# Fitting a minibinder to a Mesonia lipocalin

A protein face built largely from strands poses a mixed chemical problem: backbone groups need hydrogen-bond partners, greasy side chains need cover, and charged ones need water or an opposite charge. The target here, a lipocalin family protein from Mesonia, presented all three to a 65-residue minibinder. All structures and binding effects were computed, and none was tested experimentally.

Target sequence: MNKNNSIRHFSFCILLFFYGAILYAQKLNSKDLIGQWYVEGTLMGDLDDHWLLPHNQSNSNCGQDFNEFLEEGKGKEVRFDLKCKPKKKAFSWQLNQNQLTLTRGAKTKEFEIERFENKQLILSHKIKPKSPHKQYFVYSIKESP

Starting binder: MIKYRRIYPESLLYEDDDVKVYEAKDSNGKEMYLVQLDDQVYFFNKVVFSLDEAIKEAEKLKALE

Folding the sequences together gives this model.
Amino acid sequence: MNKNNSIRHFSFCILLFFYGAILYAQKLNSKDLIGQWYVEGTLMGDLDDHWLLPHNQSNSNCGQDFNEFLEEGKGKEVRFDLKCKPKKKAFSWQLNQNQLTLTRGAKTKEFEIERFENKQLILSHKIKPKSPHKQYFVYSIKESP
Amino acid sequence: MIKYRRIYPESLLYEDDDVKVYEAKDSNGKEMYLVQLDDQVYFFNKVVFSLDEAIKEAEKLKALE
Repeated sequence: MNKNNSIRHFSFCILLFFYGAILYAQKLNSKDLIGQWYVEGTLMGDLDDHWLLPHNQSNSNCGQDFNEFLEEGKGKEVRFDLKCKPKKKAFSWQLNQNQLTLTRGAKTKEFEIERFENKQLILSHKIKPKSPHKQYFVYSIKESP
Repeated sequence: MIKYRRIYPESLLYEDDDVKVYEAKDSNGKEMYLVQLDDQVYFFNKVVFSLDEAIKEAEKLKALE
């Protein structure tokens, strides 16, 4: 009798621990993605020794390239041409737990949110199904005026 | 906000269509090589630490085109 209760309590604690970890990973709120995010670049290297390859700005004289996440899963990639005119390419997005799905036309890309802190977002995805490597993308939010 | 060491691409050593290899250094002067593919379908960057490895990686990326 006591042995069975101890085993069930131990298993229940293990399950609560795993559920707690799952809930912690699901604290991402899609409303926090809404806004304008500067494209900073890509990360490379090992977990302990990362380098940032800066994003090659479309026209650095015109401002920094950014992506805009809007309500209702809408978004726009904003780049600048030689005359400083913004070129906007629409996309849609859906956040499910820590997985961010971006869709443009018939093309869909799945990303994992690796980090989401105040003012910084890091996304990753596998380059190819057979590749063991991930590409990491770094964004920073624009400050409100 | 987390800051990372930046890579500064320098000399372009190899270019074949959408695949490029650069000499590069980080902000501390550590030497490395940047292998890049940008073909409108895939965008990929990888750091390696020898030219032989960089050329092998570039050839693998070309085979995917």

In the starting model, the binder's first strand hydrogen-bonded to the backbone of target Leu52, while its fifth strand lay against target Met44, Leu53, Ile127 and Lys128. Each design was made from, and compared with, the best so far, called the current lead. Replacements always refer to the binder.

## Asp26→Tyr and Tyr42→Ala

Here Asp26→Tyr with Tyr42→Ala sharply lowered predicted binding. Asp26, on the binder's third strand, had hydrogen-bonded to target Trp51, and Tyr42, on the fifth, had rested against target Lys128. No reliable pose emerged, so the loss of the carboxylate and of the ring were both only suspects.

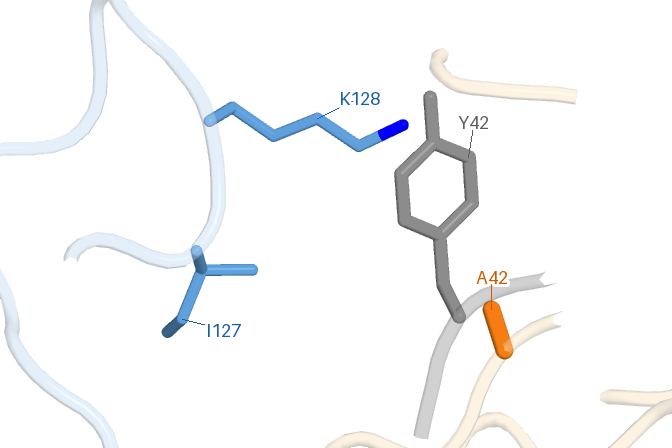
Tyr42→Ala, overlaid on the earlier pose near target Ile127 and Lys128, with the old side chain gray, the new one orange and target residues blue. In every panel, a dashed line is a polar contact in that particular model; the description keeps to bonds found in a majority of the models.

## Asp26→Ile and Tyr42→Phe

When Asp26→Ile and Tyr42→Phe were introduced, the prediction was looser binding. The pose was again uncertain. Phenylalanine preserved the ring, but isoleucine's side chain cannot accept a hydrogen bond, so both designs may have missed the aspartate beside target Trp51.

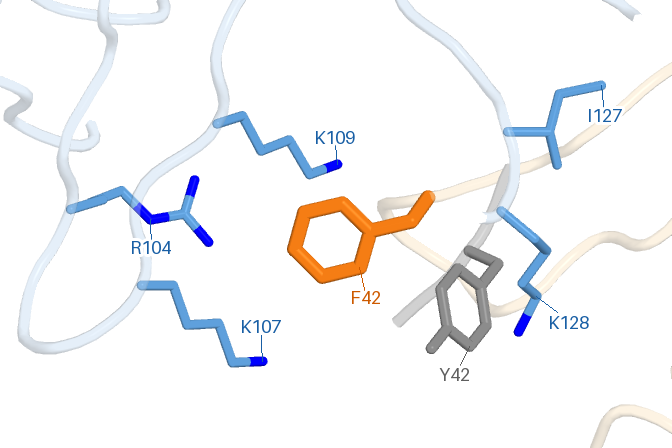
Tyr42→Phe, overlaid on the earlier pose near target Lys107, Lys109, Ile127 and Lys128.

## Ile2→Trp and Arg5→Tyr

Applied to the current lead, Ile2→Trp with Arg5→Tyr disfavored modelled binding. Binder Ile2, in the N-terminal loop, had touched target Arg115 and Gln120, while binder Arg5 had lain against target Trp51. The bulky rings may have fitted poorly, but no trustworthy pose was available to show it.

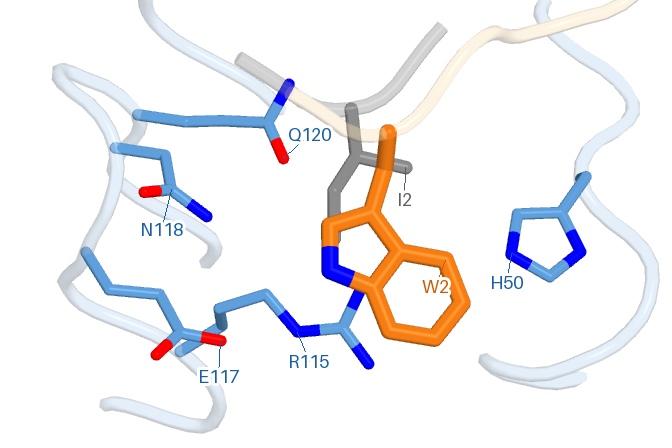
Ile2→Trp near target His50, Arg115 and Gln120.

## Met1→Asn and Ile7→Leu

Met1→Asn with Ile7→Leu made the binder far inferior to the current lead in predicted binding. Binder Met1 had touched target Gln120, and first-strand Ile7 had nestled among target Met44, Trp51 and Leu53. The variant could not be placed reliably, leaving the cause unresolved.

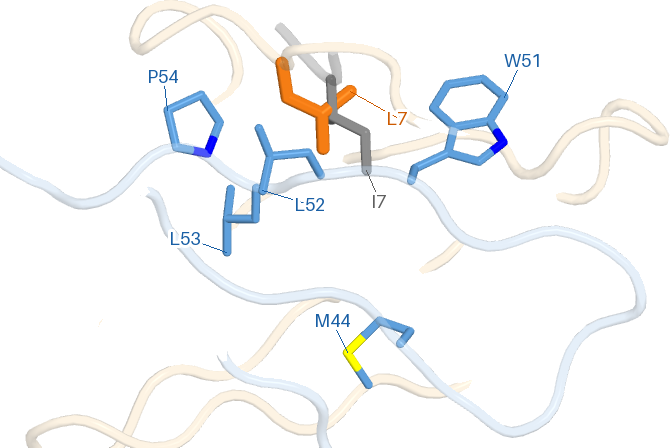
Ile7→Leu near target Met44, Trp51 and Leu53.

## Val41→Asp and Asn45→Tyr

Val41→Asp with Asn45→Tyr was predicted to enhance affinity. In a binder loop, valine had only grazed target Lys109, whereas aspartate formed a salt bridge with target Lys107. On the fifth strand, tyrosine kept asparagine's contacts with target Met44 and Leu53 and also reached Thr42. Charge pairing and broader packing could each have helped, and this design became the current lead.

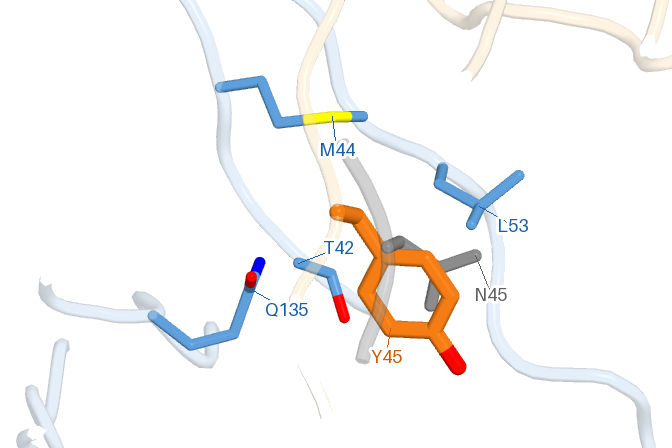
Asn45→Tyr near target Thr42, Met44, Leu53 and Gln135.

## Pro9→Met and Asp41→Phe

With Pro9→Met and Asp41→Phe, the binder's computed hold became much looser. Methionine touched target Leu53, as the first-strand proline had. Phenylalanine leaned on target Lys109 but gave up the salt bridge to Lys107, and binder Tyr42 lost target Ile127. The missing charge was a plausible cause, although removing proline could also have altered the backbone.

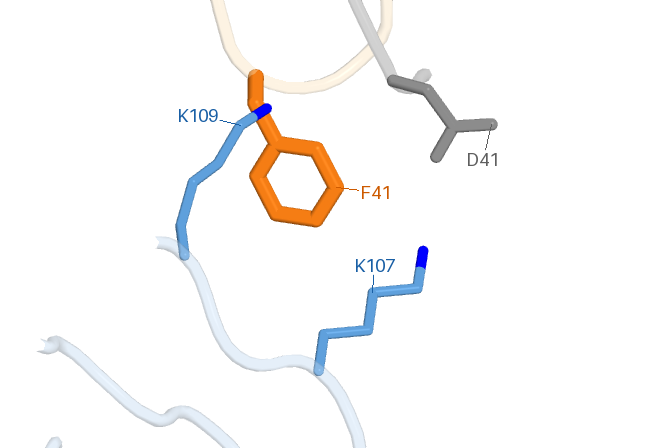
Asp41→Phe near target Lys107 and Lys109, with the old binder overlaid on the new pose.

## Arg6→Met and Leu51→Tyr

Here Arg6→Met with Leu51→Tyr raised predicted binding. On the first strand, arginine had touched target Pro54; methionine covered both Pro54 and Leu52, nonpolar partners suited to its flexible, uncharged chain. Binder position 51, in the helix, made no lasting target contact before or after, so any contribution from it was presumably indirect. Both replacements were carried forward.

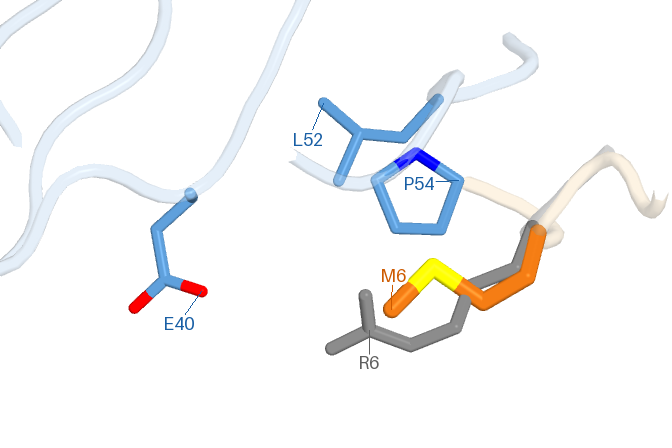
Arg6→Met near target Glu40, Leu52 and Pro54.

## Phe43→Thr and Glu65→Asp

Introducing Phe43→Thr and Glu65→Asp gave tighter modelled binding. At the binder's C-terminus, glutamate had only brushed target Lys128, but the shorter aspartate formed a salt bridge with it. On the fifth strand, phenylalanine had skimmed target Ile127 and Gln135, and threonine skimmed only Gln135. The salt bridge was the more visible gain, though threonine's preference for strands may also have helped. This design became the current lead.

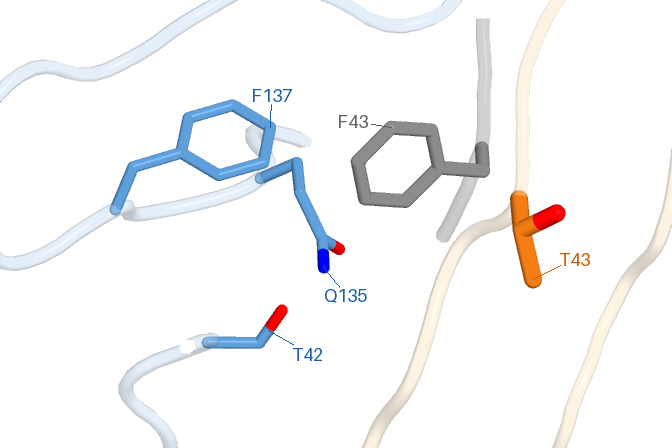
Phe43→Thr near target Thr42, Gln135 and Phe137.

## Tyr8→Arg and Asp41→Glu

Applied to the current lead, Tyr8→Arg with Asp41→Glu strongly disfavored predicted binding. Arginine gave up first-strand Tyr8's faint contact with target Pro54, while glutamate kept the salt bridge to target Lys107. Elsewhere, binder Tyr42 lost target Lys128 and gained His125. These shifts did not readily explain so large a drop.

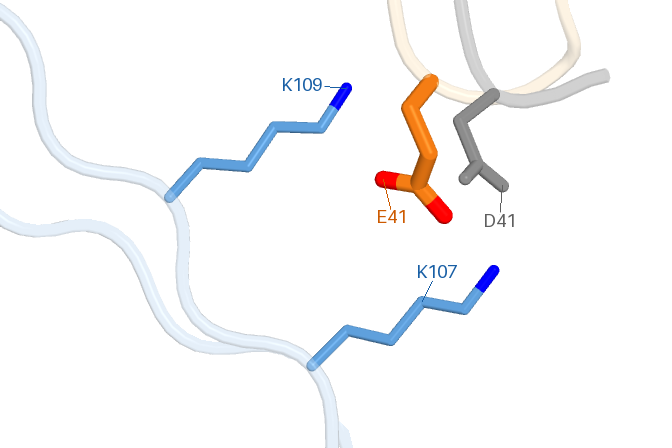
Asp41→Glu near target Lys107 and Lys109.

## Ile2→Leu and Met32→Val

Ile2→Leu with Met32→Val left the binder far inferior to the current lead in expected affinity. By now binder Ile2 sat among target Leu43, His50, Arg115 and Ile122, with a backbone hydrogen bond to Gln120; leucine merely touched Gln120. On the fourth strand, the shorter valine lost methionine's contact with target Trp51. Shape and reach apparently mattered even among nonpolar residues.

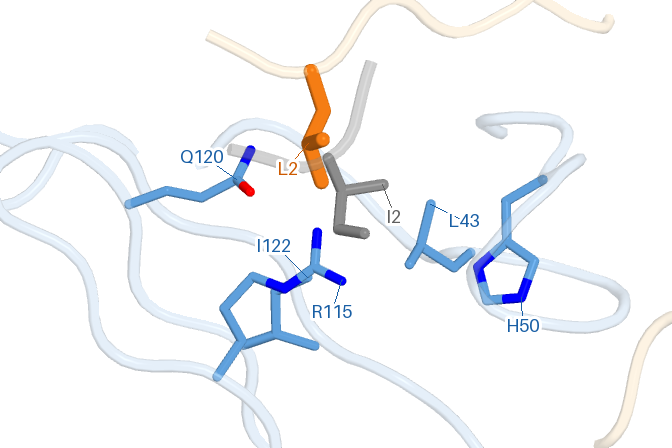
Ile2→Leu near target Leu43, His50, Arg115, Gln120 and Ile122.

## Met6→Lys and Tyr45→Arg

Met6→Lys with Tyr45→Arg was computed to reduce affinity greatly. Lysine kept target Pro54 but lost Leu52. Arginine still lay on target Met44 and Leu53 and hydrogen-bonded to Thr42 and Gly45, but lost tyrosine's backbone bond to Gln135. Binder Ile2 also shed much of its packing. Placing charges against nonpolar surface may have cost more than the new bonds repaid.

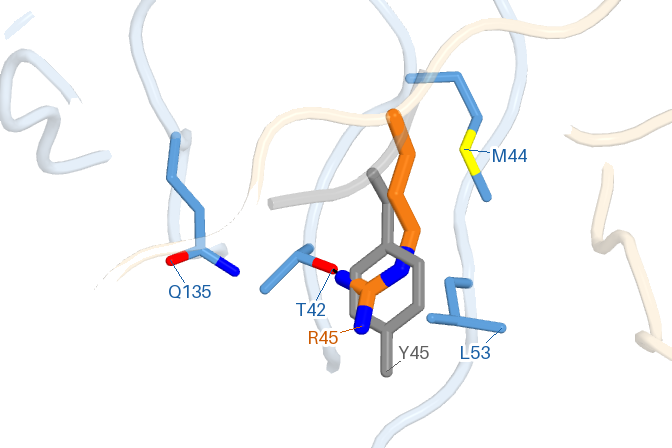
Tyr45→Arg near target Thr42, Met44, Leu53 and Gln135.

## Met6→Ser and Tyr42→Phe

With Met6→Ser and Tyr42→Phe, the predicted grip was much looser. Serine touched target Pro54 but, like lysine, missed Leu52. Phenylalanine kept neither of tyrosine's contacts, target Ile127 and Lys128, and binder Ile2 lost target Leu43 and Ile122. Such scattered losses suggested that the whole binder had shifted.

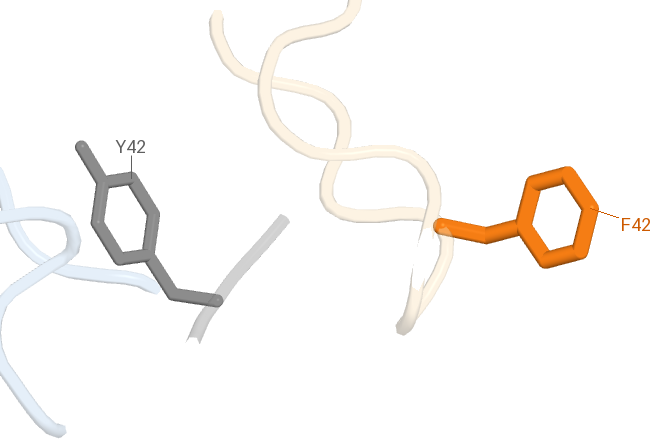
Tyr42→Phe, with the old binder overlaid on the new pose and no target residue close enough to draw.

## Ile7→Leu and Tyr42→Phe

Here Ile7→Leu with Tyr42→Phe kept predicted binding about steady, and the current lead stayed. Leucine retained target Trp51 and the backbone bond to Leu52, though it lost Leu53. Phenylalanine rested on target Ile127 and Lys128 as tyrosine had. The hydroxyl thus seemed dispensable, pointing toward Met6→Ser in the previous design and, less securely given the different background, Met1→Asn earlier.

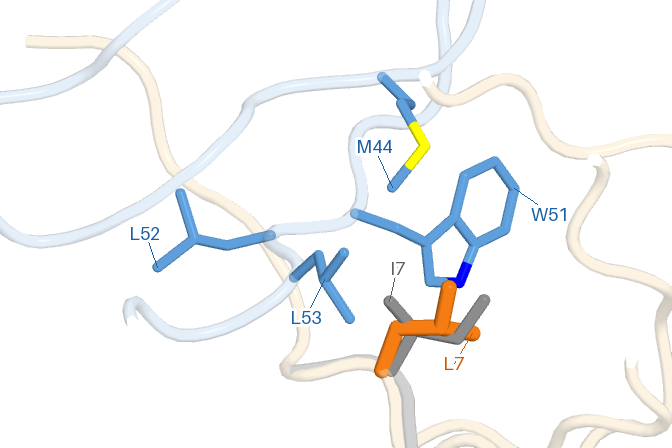
Ile7→Leu near target Met44, Trp51, Leu52 and Leu53.

## Tyr42→Met and Phe44→His

When Tyr42→Met and Phe44→His were introduced, modelled binding loosened. Methionine traded target Ile127 and Lys128 for Lys109, His125 and Phe137. Binder Phe44, also on the fifth strand, had spanned target Ile127, His133, Lys134 and Gln135; the smaller, more polar histidine kept only Ile127. Either change could have weakened this flank.

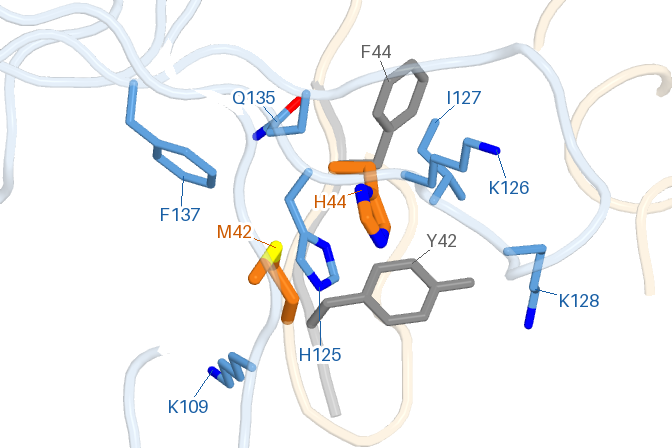
Tyr42→Met and Phe44→His near target Lys109, His125, Ile127, Lys128, Gln135 and Phe137.

## Phe44→Ile and Tyr45→Ile

Applied to the current lead, Phe44→Ile with Tyr45→Ile heavily disfavored computed binding. Binder Ile44 reached only target Ile127. Binder Ile45 kept target Met44 and Leu53 but lost Thr42 and the backbone bond to Gln135. Isoleucine was greasy enough, but probably lacked the breadth of the rings.

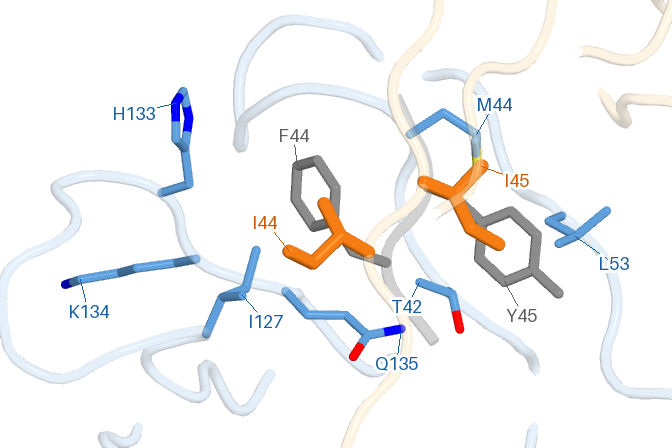
Phe44→Ile and Tyr45→Ile near target Thr42, Met44, Leu53, Ile127, His133, Lys134 and Gln135.

## Ile2→Ser and Tyr42→Phe

In predicted binding, Ile2→Ser with Tyr42→Phe made the binder far inferior to the current lead. Small, polar serine kept none of isoleucine's contacts, and binder Lys3 came near the like-charged target Arg115. Phenylalanine held target Ile127 but not Lys128. Since Tyr42→Phe had been tolerated alongside Ile7→Leu, serine was the likelier cause.

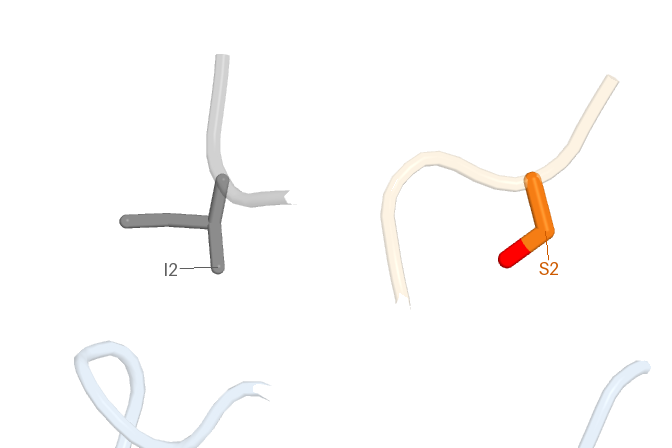
Ile2→Ser, with the old binder overlaid on the new pose and no target residue close enough to draw.

## Tyr4→Leu and Leu61→Ile

Tyr4→Leu with Leu61→Ile was predicted to reduce affinity severely. In the N-terminal loop, tyrosine had covered target Leu43, His50, Trp51 and Leu52; leucine kept only Leu52, and binder Ile2 lost target Arg115 and Gln120. In the helix, Leu61 had grazed target His133, while isoleucine gained target Ile127 and Lys128. That gain apparently could not offset the loosened N-terminus.

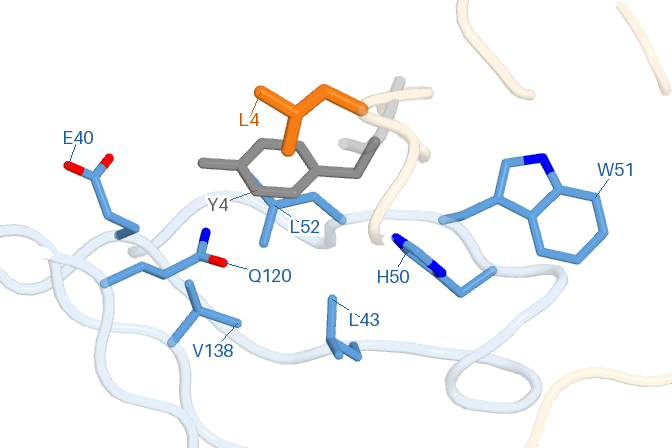
Tyr4→Leu near target Leu43, His50, Trp51 and Leu52.

## The final design

The best design carried Arg6→Met, Val41→Asp, Phe43→Thr, Asn45→Tyr, Leu51→Tyr and Glu65→Asp. Its interface was modelled with confidence, and its predicted binding far exceeded that of the start.

Final binder: MIKYRMIYPESLLYEDDDVKVYEAKDSNGKEMYLVQLDDQDYTFYKVVFSYDEAIKEAEKLKALD

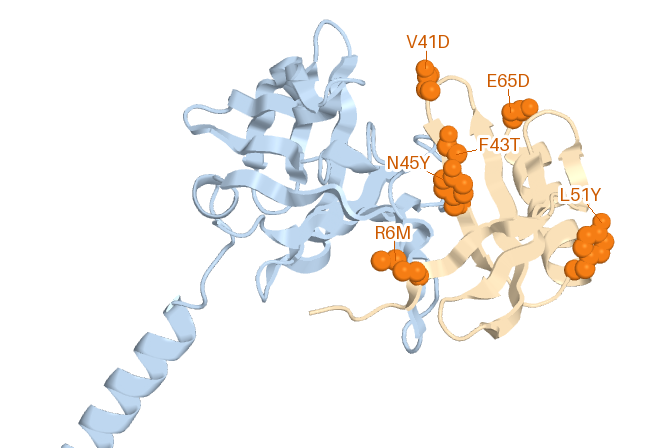
The whole final complex, with the target pale blue, the binder pale orange and side chains that differ from the start as orange spheres.

## What this target wants from a binder

The predictions favored a first strand paired with the backbone of target His50 and Leu52, supported by well-fitted nonpolar side chains. These were binder Ile2 against target Leu43 and Ile122, Tyr4 across target His50 and Trp51, Met6 over target Leu52 and Pro54, and isoleucine or leucine at position 7. Binder Asp26 and Met32 gave target Trp51 a hydrogen bond and cover.

On the fifth strand, they favored aromatic rings: tyrosine or phenylalanine at binder position 42 against target Ile127 and Lys128, Phe44 across target Ile127 and His133 to Gln135, and Tyr45 over target Thr42, Met44 and Leu53. Acidic residues suited the nearby lysines, with binder Asp41 meeting target Lys107, and binder Asp39 and Asp65 meeting target Lys128.

The models argued against removing those rings, reshaping Ile2, replacing Asp26, putting a polar residue at binder position 6, or adding positive charge over the nonpolar patch. Because replacements came in pairs, each single-position preference remained an inference.